The target was the molybdopterin synthase sulfur carrier subunit from Actinomycetes.

Target sequence: MSGGVTVRVPRALASIVGGERSVHVPLDTASTVSHVLDVLAGEFPVLGRRIRDETGALRRYVNVYVDGEDVRLLGGVGTAVAPGQELQILQSVAGG

Starting antibody Fv, numbered sequentially along each chain: VH: QVQLVQSGAEVKKPGSSVKVSCKASGYNFSSMVLEWVRQAPGQGLEWMGIISPIMDIIDYNQRFKGRVTITADESTSTAYMELSSLRSEDTAVYYCARLPTKTNIDMDLWGQGTLVTVSS VL: DIVMTQTPLSLSVTPGQPASISCRSSQSLVEDKGNTYLHWYLQKPGQSPQLLIYELSNRASGVPDRFSGSGSGTDFTLKISRVEAEDVGVYYCMQNKRMPNTFGQGTKLEIK

Folding the sequences together gives this model.
């Protein structure tokens, strides 16, 4: 299905997204990481609480990549994302 | 470097419980993701469950649900796997293994294993 | 659960000769974006399992290039181009696409 973003989740988070390694988020036009995460949090509230704090910022132990680029090195959750791209959510802390 | 050191061998009677420890060193324990796998004598490997303390995630192979409890103690950098209502077929070597968080690698570092023998 | 079936269960090889181990999954381990959730482990005598190959064909750190993994869909192969004495042990395929992780029965490799 064209018109969306594939969101890959690591093995550790699979249980809170229904046991799958990826989730498709429909998207007609370019948007932001924040929007994609809002859609995910609506479908998977536990995931939403694990990846962002109350201000909407990524938790410091969570990294998000758009087509392999770390969004923290870009615009954070405001980073642009377009249909056909891939988001990857990883647990990342000091020491790995 | 990172090491996973498990508790020593145990001999248990049917119906009792065993709690195997896995101490992590050289790594931030709260961010470590650990999995448990067992191996009966002369048999293959069987995945039991996973814990991520920082993500507050614990999940179990349905085969063991109700008998297995996985926990972590951050103050001692130690994870535990407890198996209750032991039967002779639970005789196995129990391993903890690391799930790295920055890559798509799985179980790249294993503890030395803990033999649990269940006999009357 | 995804069932993983290995063949052969036992293999005896002359040093320097190639070896090949097959693994078949009951469901596809490939996603549309090309990720393949198939991994290989070696358990040497008296040791814990060690990772050899992750995601179909990537060698883990320190694994010699005589080990290679390949396959598609539900059919996978581990190859050893020239078997050495240190390669003895039991080889397991493992999938982590769908919980619970499951392993093949193991293939015991021995030297003739």
């Amino acid at each position: 299905m064209s018109g969306g973003v594939t969101v890959r989740v690591p093995r550790a988070l699979a249980s809170i997204v229904g046991g799958e390694r990826s989730v498709h988020v429909p998207l007609d036009t370019a948007s932001t990481v924040s929007h994609v995460l809002d859609v995910l949090a609506g479908e998977f509230p536990v995931l939403g609480r694990r990846i962002r704090d109350e201000t909407g910022a990524l938790r410091r132990y969570v990294n998000v990549y758009v087509d392999g680029e770390d969004v923290r090195l870009l615009g954070g959750v405001g980073t642009a994302v377009a249909p056909g791209q891939e988001l990857q959510i990883l647990q990342s802390v000091a020491g790995g | 470097q990172v090491q996973l050191v498990q508790s020593g061998a145990e001999v248990k009677k049917p119906g009792s419980s065993v709690k195997v420890s896995c101490k992590a060193s050289g790594y931030n324990f709260s961010s470590m993701v650990l999995e448990w796998v067992r191996q009966a004598p002369g048999q293959g490997l069987e995945w039991m469950g996973i814990i991520s303390p920082i993500m507050d995630i614990i999940d179990y192979n349905q085969r063991f649900k109700g008998r297995v409890t996985i926990t972590a103690d951050e103050s001692t950098s130690t994870a535990y796997m407890e198996l209750s209502s032991l039967r002779s077929e639970d005789t196995a070597v129990y391993y903890c293994a690391r799930l790295p968080t920055k890559t798509n690698i799985d179980m790249d570092l294993w503890g030395q294993g803990t033999l649990v023998t269940v006999s009357s | 659960d995804i069932v993983m079936t290995q063949t052969p269960l036992s293999l005896s090889v002359t040093p320097g000769q190639p070896a090949s181990i097959s693994c078949r999954s009951s469901q596809s381990l490939v996603e549309d974006k090309g990720n393949t959730y198939l991994h290989w482990y070696l358990q040497k005598p008296g040791q814990s399992p060690q990772l050899l190959i992750y995601e179909l064909s990537n060698r883990a750190s320190g694994v010699p290039d005589r080990f290679s993994g390949s396959g598609s869909g539900t059919d996978f192969t581990l190859k050893i181009s020239r078997v050495e004495a240190e390669d003895v042990g039991v080889y397991y395929c493992m999938q982590n696409k769908r919980m619970p992780n499951t392993f093949g029965q193991g293939t015991k490799l021995e030297i003739k």

All structures and binding outcomes described here were computed predictions, and none was measured.

The first step was heavy-chain Ile57Asn, in CDR-H2, where the isoleucine lay against the target's Leu13 and Ile16. As modeled, the edit appeared to leave binding about the same, and the starting design remained the baseline. Asparagine kept the Leu13 contact, gave up Ile16 and hydrogen-bonded to the backbone of target Ala12. This bond and new polar contacts from the light chain may have offset the lost hydrophobic packing.

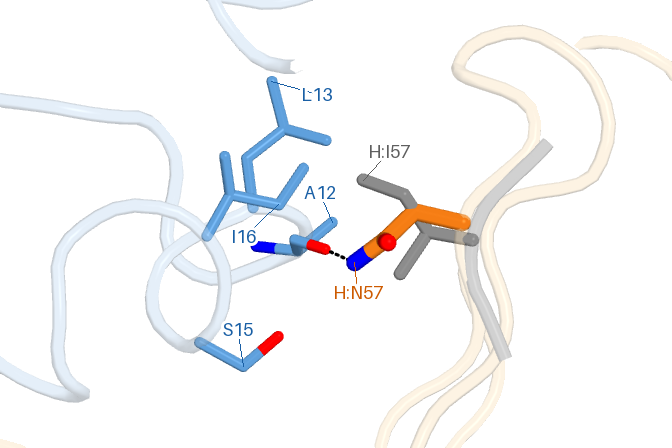
Heavy-chain Ile57Asn, with the old side chain gray, the new one orange, and target Ala12, Leu13, Ser15 and Ile16 blue. Only one of the repeated predictions is pictured each time, with dashes for its possible hydrogen bonds; the discussion ignores those that don't recur across predictions.

Light-chain Lys33Thr shortened a CDR-L1 residue that only grazed target Gly84 and Glu86. With threonine in place, predicted binding was much the same, and the edit was set aside. The new side chain brushed target Thr6, Arg8 and Glu86, so one marginal set of contacts seemed to have replaced another.

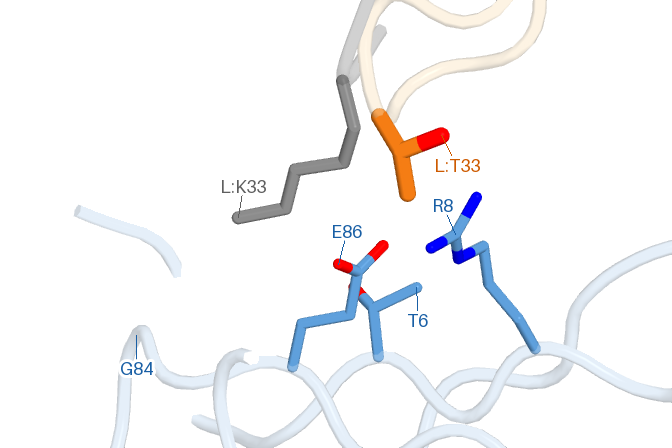
Light-chain Lys33Thr beside target Thr6, Arg8, Gly84 and Glu86.

Heavy-chain Ser52Phe put an aromatic ring in CDR-H2 where serine had hydrogen-bonded to target Gln91. The variant was predicted to be about as able to bind as the baseline, which stood. Phenylalanine rested against target Ala12, Leu13 and Gln91, but heavy-chain Ser31 and Ile54 lost their contacts with Gln91, and heavy-chain Ile50 lost Ala12. The ring probably gained about as much as it displaced.

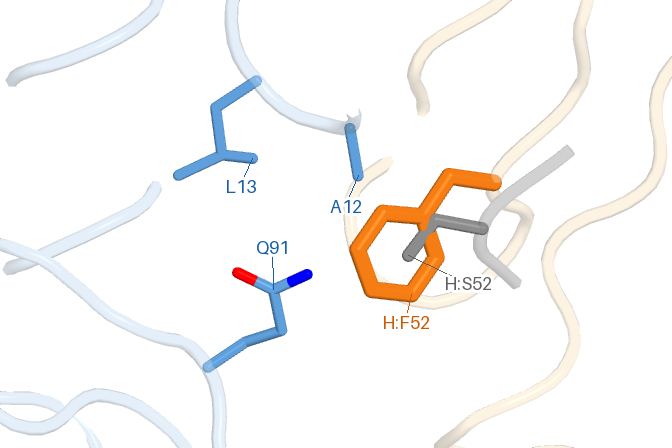
Heavy-chain Ser52Phe with target Ala12, Leu13 and Gln91.

The next step, heavy-chain Ser31Tyr, changed a CDR-H1 residue whose backbone hydrogen-bonded to target Gln91. The edit was expected to raise affinity, and it entered the baseline. Tyrosine preserved the backbone bond and packed against target Tyr61 and Ala94, while heavy-chain Tyr27 gained packing and a hydrogen bond at Ala94. The likely benefit was that the ring covered surface beyond the reach of serine without sacrificing the existing bond.

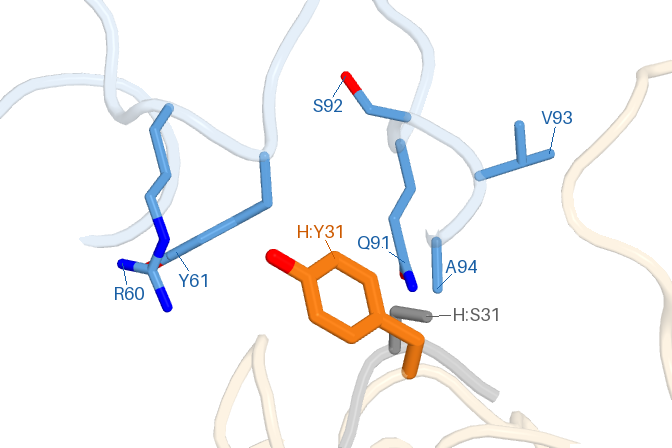
Heavy-chain Ser31Tyr among target Arg60, Tyr61 and Gln91 through Ala94.

Heavy-chain Ile54Asn replaced a CDR-H2 side chain that sat against target Tyr61 and Gln91. With this edit, the binder was predicted to grip the target less well, so isoleucine stayed. Asparagine held on to Tyr61 alone, and heavy-chain Tyr27 lost its bond to the backbone of target Ala94. A polar amide apparently filled this space less well than a branched hydrocarbon.

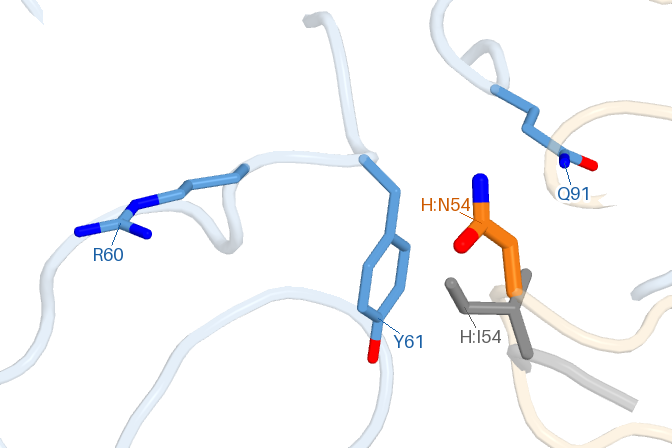
Heavy-chain Ile54Asn near target Arg60, Tyr61 and Gln91.

Light-chain Met99Lys introduced a charge in CDR-L3, where methionine rested on target Ser15. In the model, the edit appeared to impair binding severely, and it was dropped. The variant could not be placed reliably on the target, leaving no new contacts to interpret. One possible cause was the cost of stripping water from a charged amine at a site that had held a nonpolar chain.

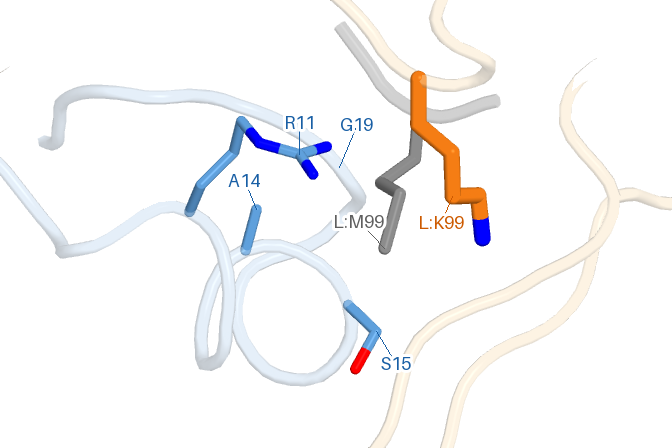
The site of light-chain Met99Lys, with target Arg11, Ala14, Ser15 and Gly19.

In the same loop, light-chain Lys97Glu reversed the charge of a residue in faint contact with target Gly19 and Arg21. With glutamate in place, predicted binding was weaker, and the baseline kept lysine. The new carboxylate lay close to target Glu20, which suggested repulsion between like charges. Heavy-chain Ile57 also lost its packing against target Ile16.

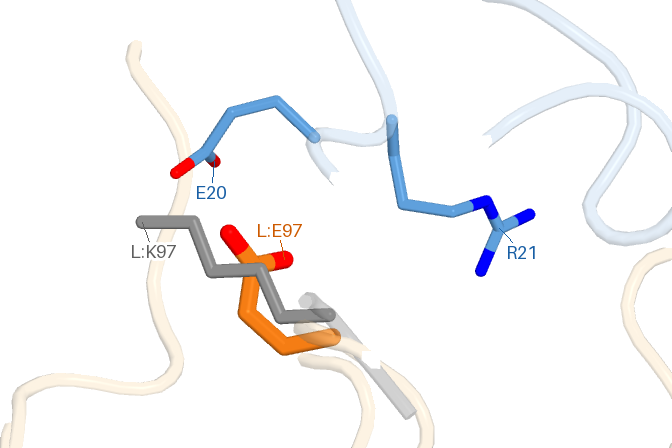
Light-chain Lys97Glu beside target Glu20 and Arg21.

Light-chain Asn35Val altered a CDR-L1 residue that, in this baseline, only just reached target Arg8. The variant was predicted to be about equally able to bind and was not retained. Valine made no lasting contact with the target, while heavy-chain Asn104 gained a hydrogen bond to target Arg21. There had probably been little to lose at this position.

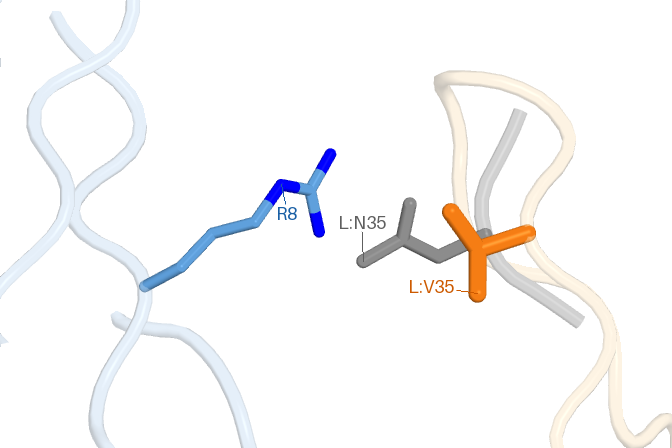
Light-chain Asn35Val with target Arg8.

Light-chain Asn35Ser then put a smaller polar residue at the same glancing contact with target Arg8. The edit was expected to leave affinity intact, and the baseline did not change. Serine also touched Arg8 only lightly. Together with the valine result, this suggested that the amide was dispensable in this setting.

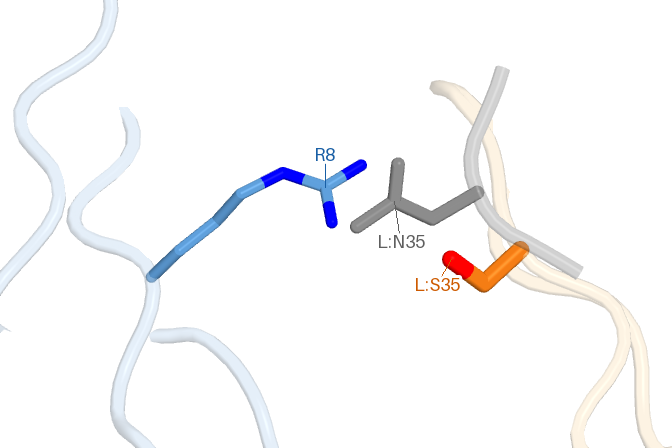
Light-chain Asn35Ser with target Arg8.

Light-chain Lys33Asn returned to the lysine that skimmed target Gly84 and Glu86. With asparagine there, the binder's computed grip was about the same, and lysine was kept. The amide made only slight contact with target Arg8 and Glu86, so the positive charge again seemed to contribute little.

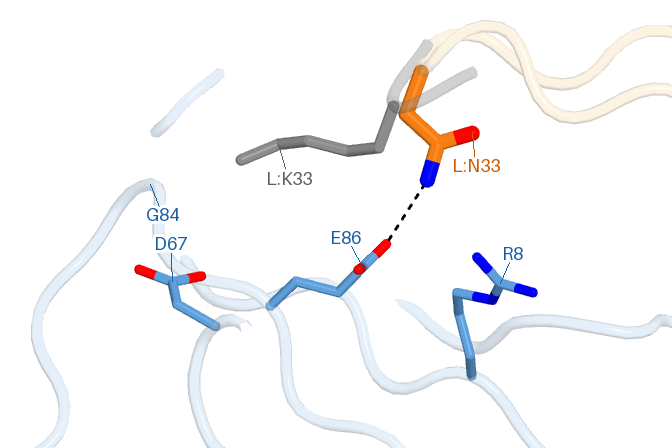
Light-chain Lys33Asn near target Arg8, Asp67, Gly84 and Glu86.

The following step was light-chain Asn96Asp, in CDR-L3. The asparagine packed against target Arg11 and hydrogen-bonded through its backbone to target Arg21. As modeled, the edit appeared to enhance binding greatly, and it joined heavy-chain Ser31Tyr in the baseline. Aspartate kept both contacts and added salt bridges to both arginines. Other contacts shifted: heavy-chain Ile50 gained packing against Arg11, light-chain Asn101 lost its hydrogen bond to that residue, and light-chain Asp32 and Lys33 engaged target Thr6. Because aspartate and asparagine have nearly the same shape, charge complementarity was the likeliest source of the gain.

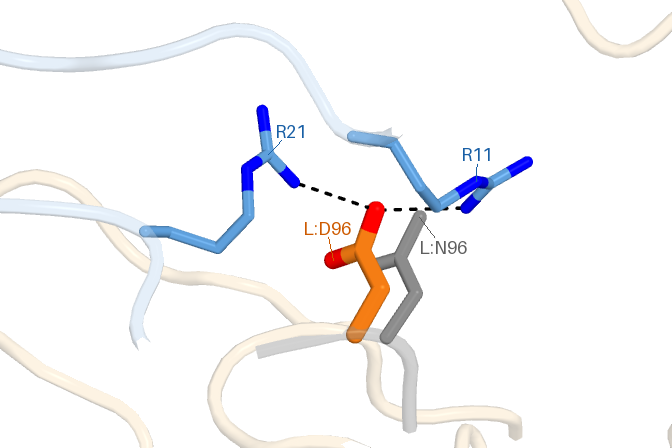
Light-chain Asn96Asp with target Arg11 and Arg21.

Heavy-chain Ile50Asn changed the CDR-H2 residue that now lay against both target Arg11 and Ala12. With this edit in place, the binder was predicted to bind less well, and isoleucine was retained. Asparagine scarcely reached either residue. Losses spread further, including the salt bridge from heavy-chain Asp56 to target Arg50 and the packing of heavy-chain Tyr31 against target Val93. The isoleucine probably supplied a nonpolar surface that helped seat the wider interface.

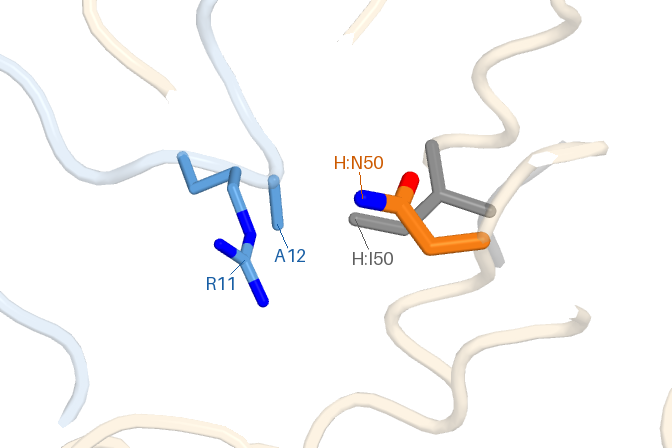
Heavy-chain Ile50Asn beside target Arg11 and Ala12.

Heavy-chain Lys102Gly removed a CDR-H3 side chain that had no persistent contact with the target. The variant was predicted to be better able to bind, and it became the baseline. Glycine formed a main-chain hydrogen bond with the backbone of target Gln91. Next to it, heavy-chain Thr101 regained packing against Gln91 and bonded to the backbone of target Ser92, while heavy-chain Tyr27 recovered its bond to target Ala94. Glycine can adopt backbone angles unfavorable for other residues, and this freedom, or simply its smaller bulk, may have let the loop settle against the target.

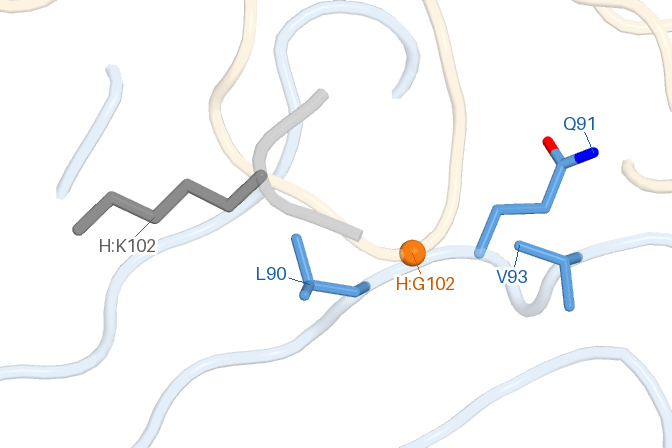
Heavy-chain Lys102Gly, with the old binder laid onto the new pose, near target Leu90, Gln91 and Val93.

Light-chain Tyr37Phe took the hydroxyl from a CDR-L1 residue that hydrogen-bonded to target Arg8 and packed against both Arg8 and Arg21. Affinity was expected to remain about the same, and the edit was not carried forward. Phenylalanine preserved the packing, and heavy-chain Asn104 picked up a hydrogen bond to Arg8. The hydroxyl seemed replaceable, perhaps because the arginine found another partner.

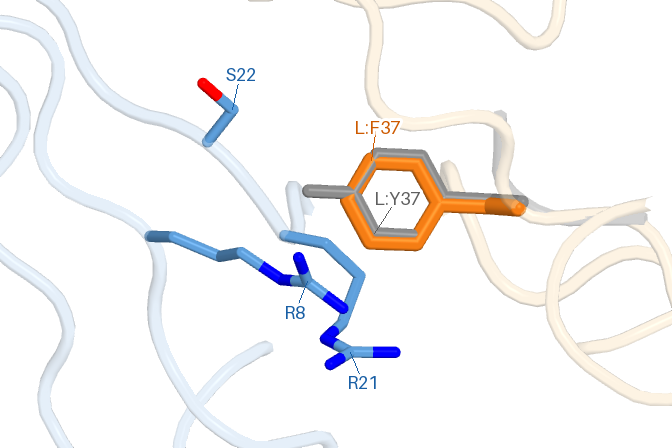
Light-chain Tyr37Phe with target Arg8, Arg21 and Ser22.

Light-chain Lys33Ala truncated a lysine that by now lay against target Thr6 and Glu86 and hydrogen-bonded to the backbone of target Gly84. With alanine, the binder was predicted to grip about as well, and the baseline stood. Only the Thr6 contact survived, which implied that the lysine's other interactions brought little net benefit.

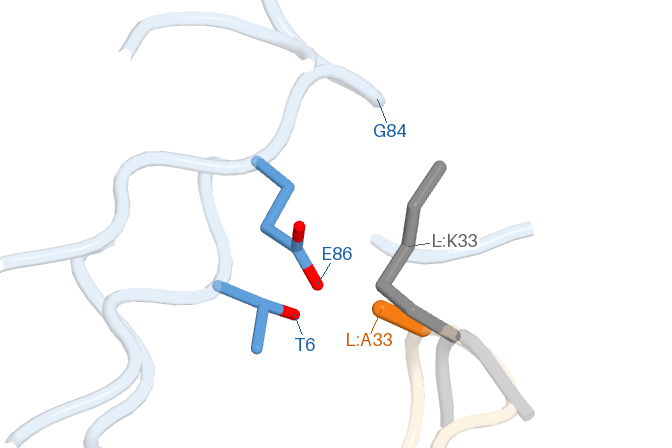
Light-chain Lys33Ala beside target Thr6, Gly84 and Glu86.

Heavy-chain Tyr27His changed a CDR-H1 residue that rested on target Ala94 and bonded to its backbone. The modeled edit appeared to leave binding essentially unaffected, and tyrosine stayed. Histidine had no stable contact with the target, but neighboring heavy-chain Asn28 now packed against Ala94 and may have compensated.

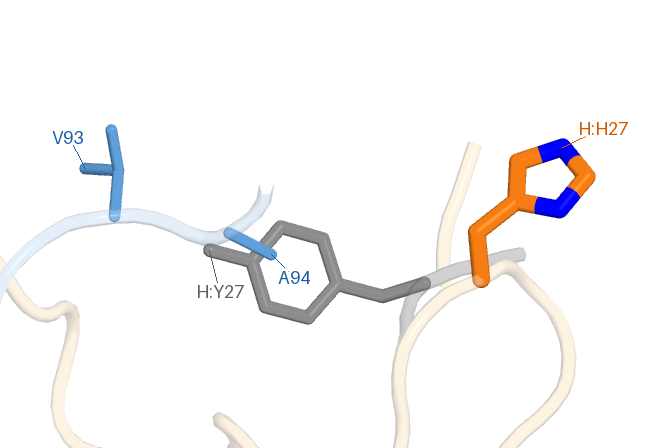
Heavy-chain Tyr27His near target Val93 and Ala94.

Light-chain Asp32Ile replaced a CDR-L1 carboxylate that hydrogen-bonded to target Thr6. With isoleucine in place, predicted binding was similar, and the edit was set aside. The new side chain packed against Thr6 instead. Threonine offers both a hydroxyl and a methyl group, which may explain why either partner served.

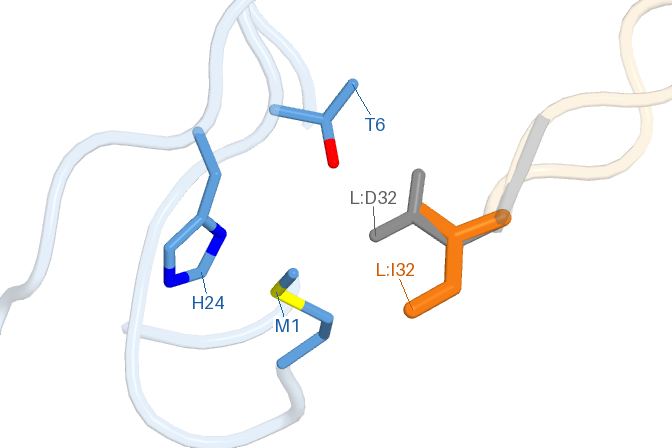
Light-chain Asp32Ile among target Met1, Thr6 and His24.

Light-chain Lys33Thr was tried again, this time on a baseline in which the lysine engaged target Thr6, Gly84 and Glu86. The variant was predicted to be about as able to bind, and the baseline was unchanged. Threonine packed against Thr6 and hydrogen-bonded to Glu86, an apparently even exchange at a tolerant position.

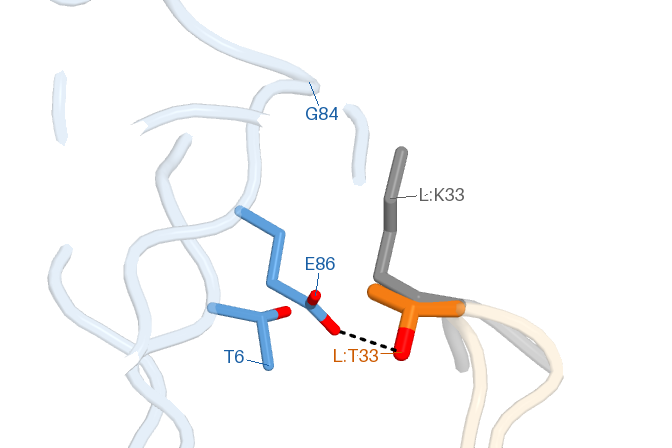
Light-chain Lys33Thr with target Thr6, Gly84 and Glu86.

The best design overall carried heavy-chain Ser31Tyr, light-chain Asn96Asp and heavy-chain Lys102Gly. It was predicted to bind far better than the starting antibody, and its interface was modeled with confidence.

Final sequence: VH: QVQLVQSGAEVKKPGSSVKVSCKASGYNFSYMVLEWVRQAPGQGLEWMGIISPIMDIIDYNQRFKGRVTITADESTSTAYMELSSLRSEDTAVYYCARLPTGTNIDMDLWGQGTLVTVSS VL: DIVMTQTPLSLSVTPGQPASISCRSSQSLVEDKGNTYLHWYLQKPGQSPQLLIYELSNRASGVPDRFSGSGSGTDFTLKISRVEAEDVGVYYCMQDKRMPNTFGQGTKLEIK

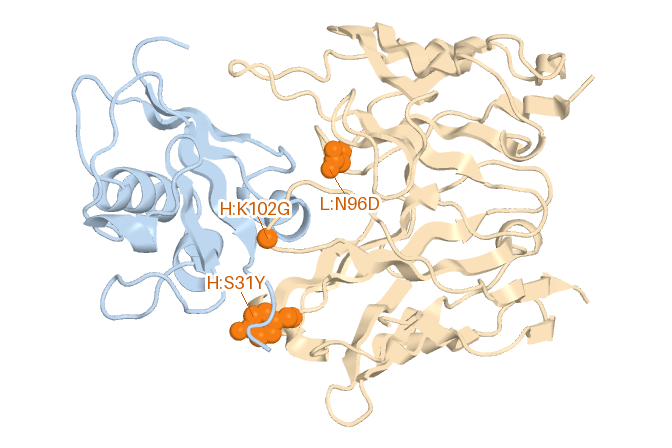
The whole final complex, with the target pale blue, the binder pale orange and the side chains that differ from the start as orange spheres.

Taken together, the predictions favored negative charge facing the target's Arg11 and Arg21. Light-chain Asp96 bridged both and gave the largest predicted gain, while heavy-chain Glu35 and Asp106, which were never varied, also paired with Arg11. The preference was local: next door, light-chain Lys97 and Arg98 formed salt bridges with target Glu20, and an acid at light-chain position 97 was disfavored.

Around the target's Tyr61 and Gln91 through Ala94, the predictions favored close packing and backbone hydrogen bonds, provided by an aromatic ring at heavy-chain position 31 and glycine at heavy-chain position 102. They also favored nonpolar side chains at heavy-chain Ile54, against target Tyr61 and Gln91, at heavy-chain Ile50, against target Arg11 and Ala12, and at light-chain Met99, which ended up against target Ala14 and Gly19. The substitutions to avoid were asparagine for either isoleucine and, above all, lysine for the methionine.

Heavy-chain positions 27, 52 and 57 and light-chain positions 32, 33, 35 and 37 accepted the replacements tried with little change in predicted binding, although light-chain position 37 was tested only with its ring intact. At these sites a new contact generally came in exchange for an old one, and the predictions showed no clear preference.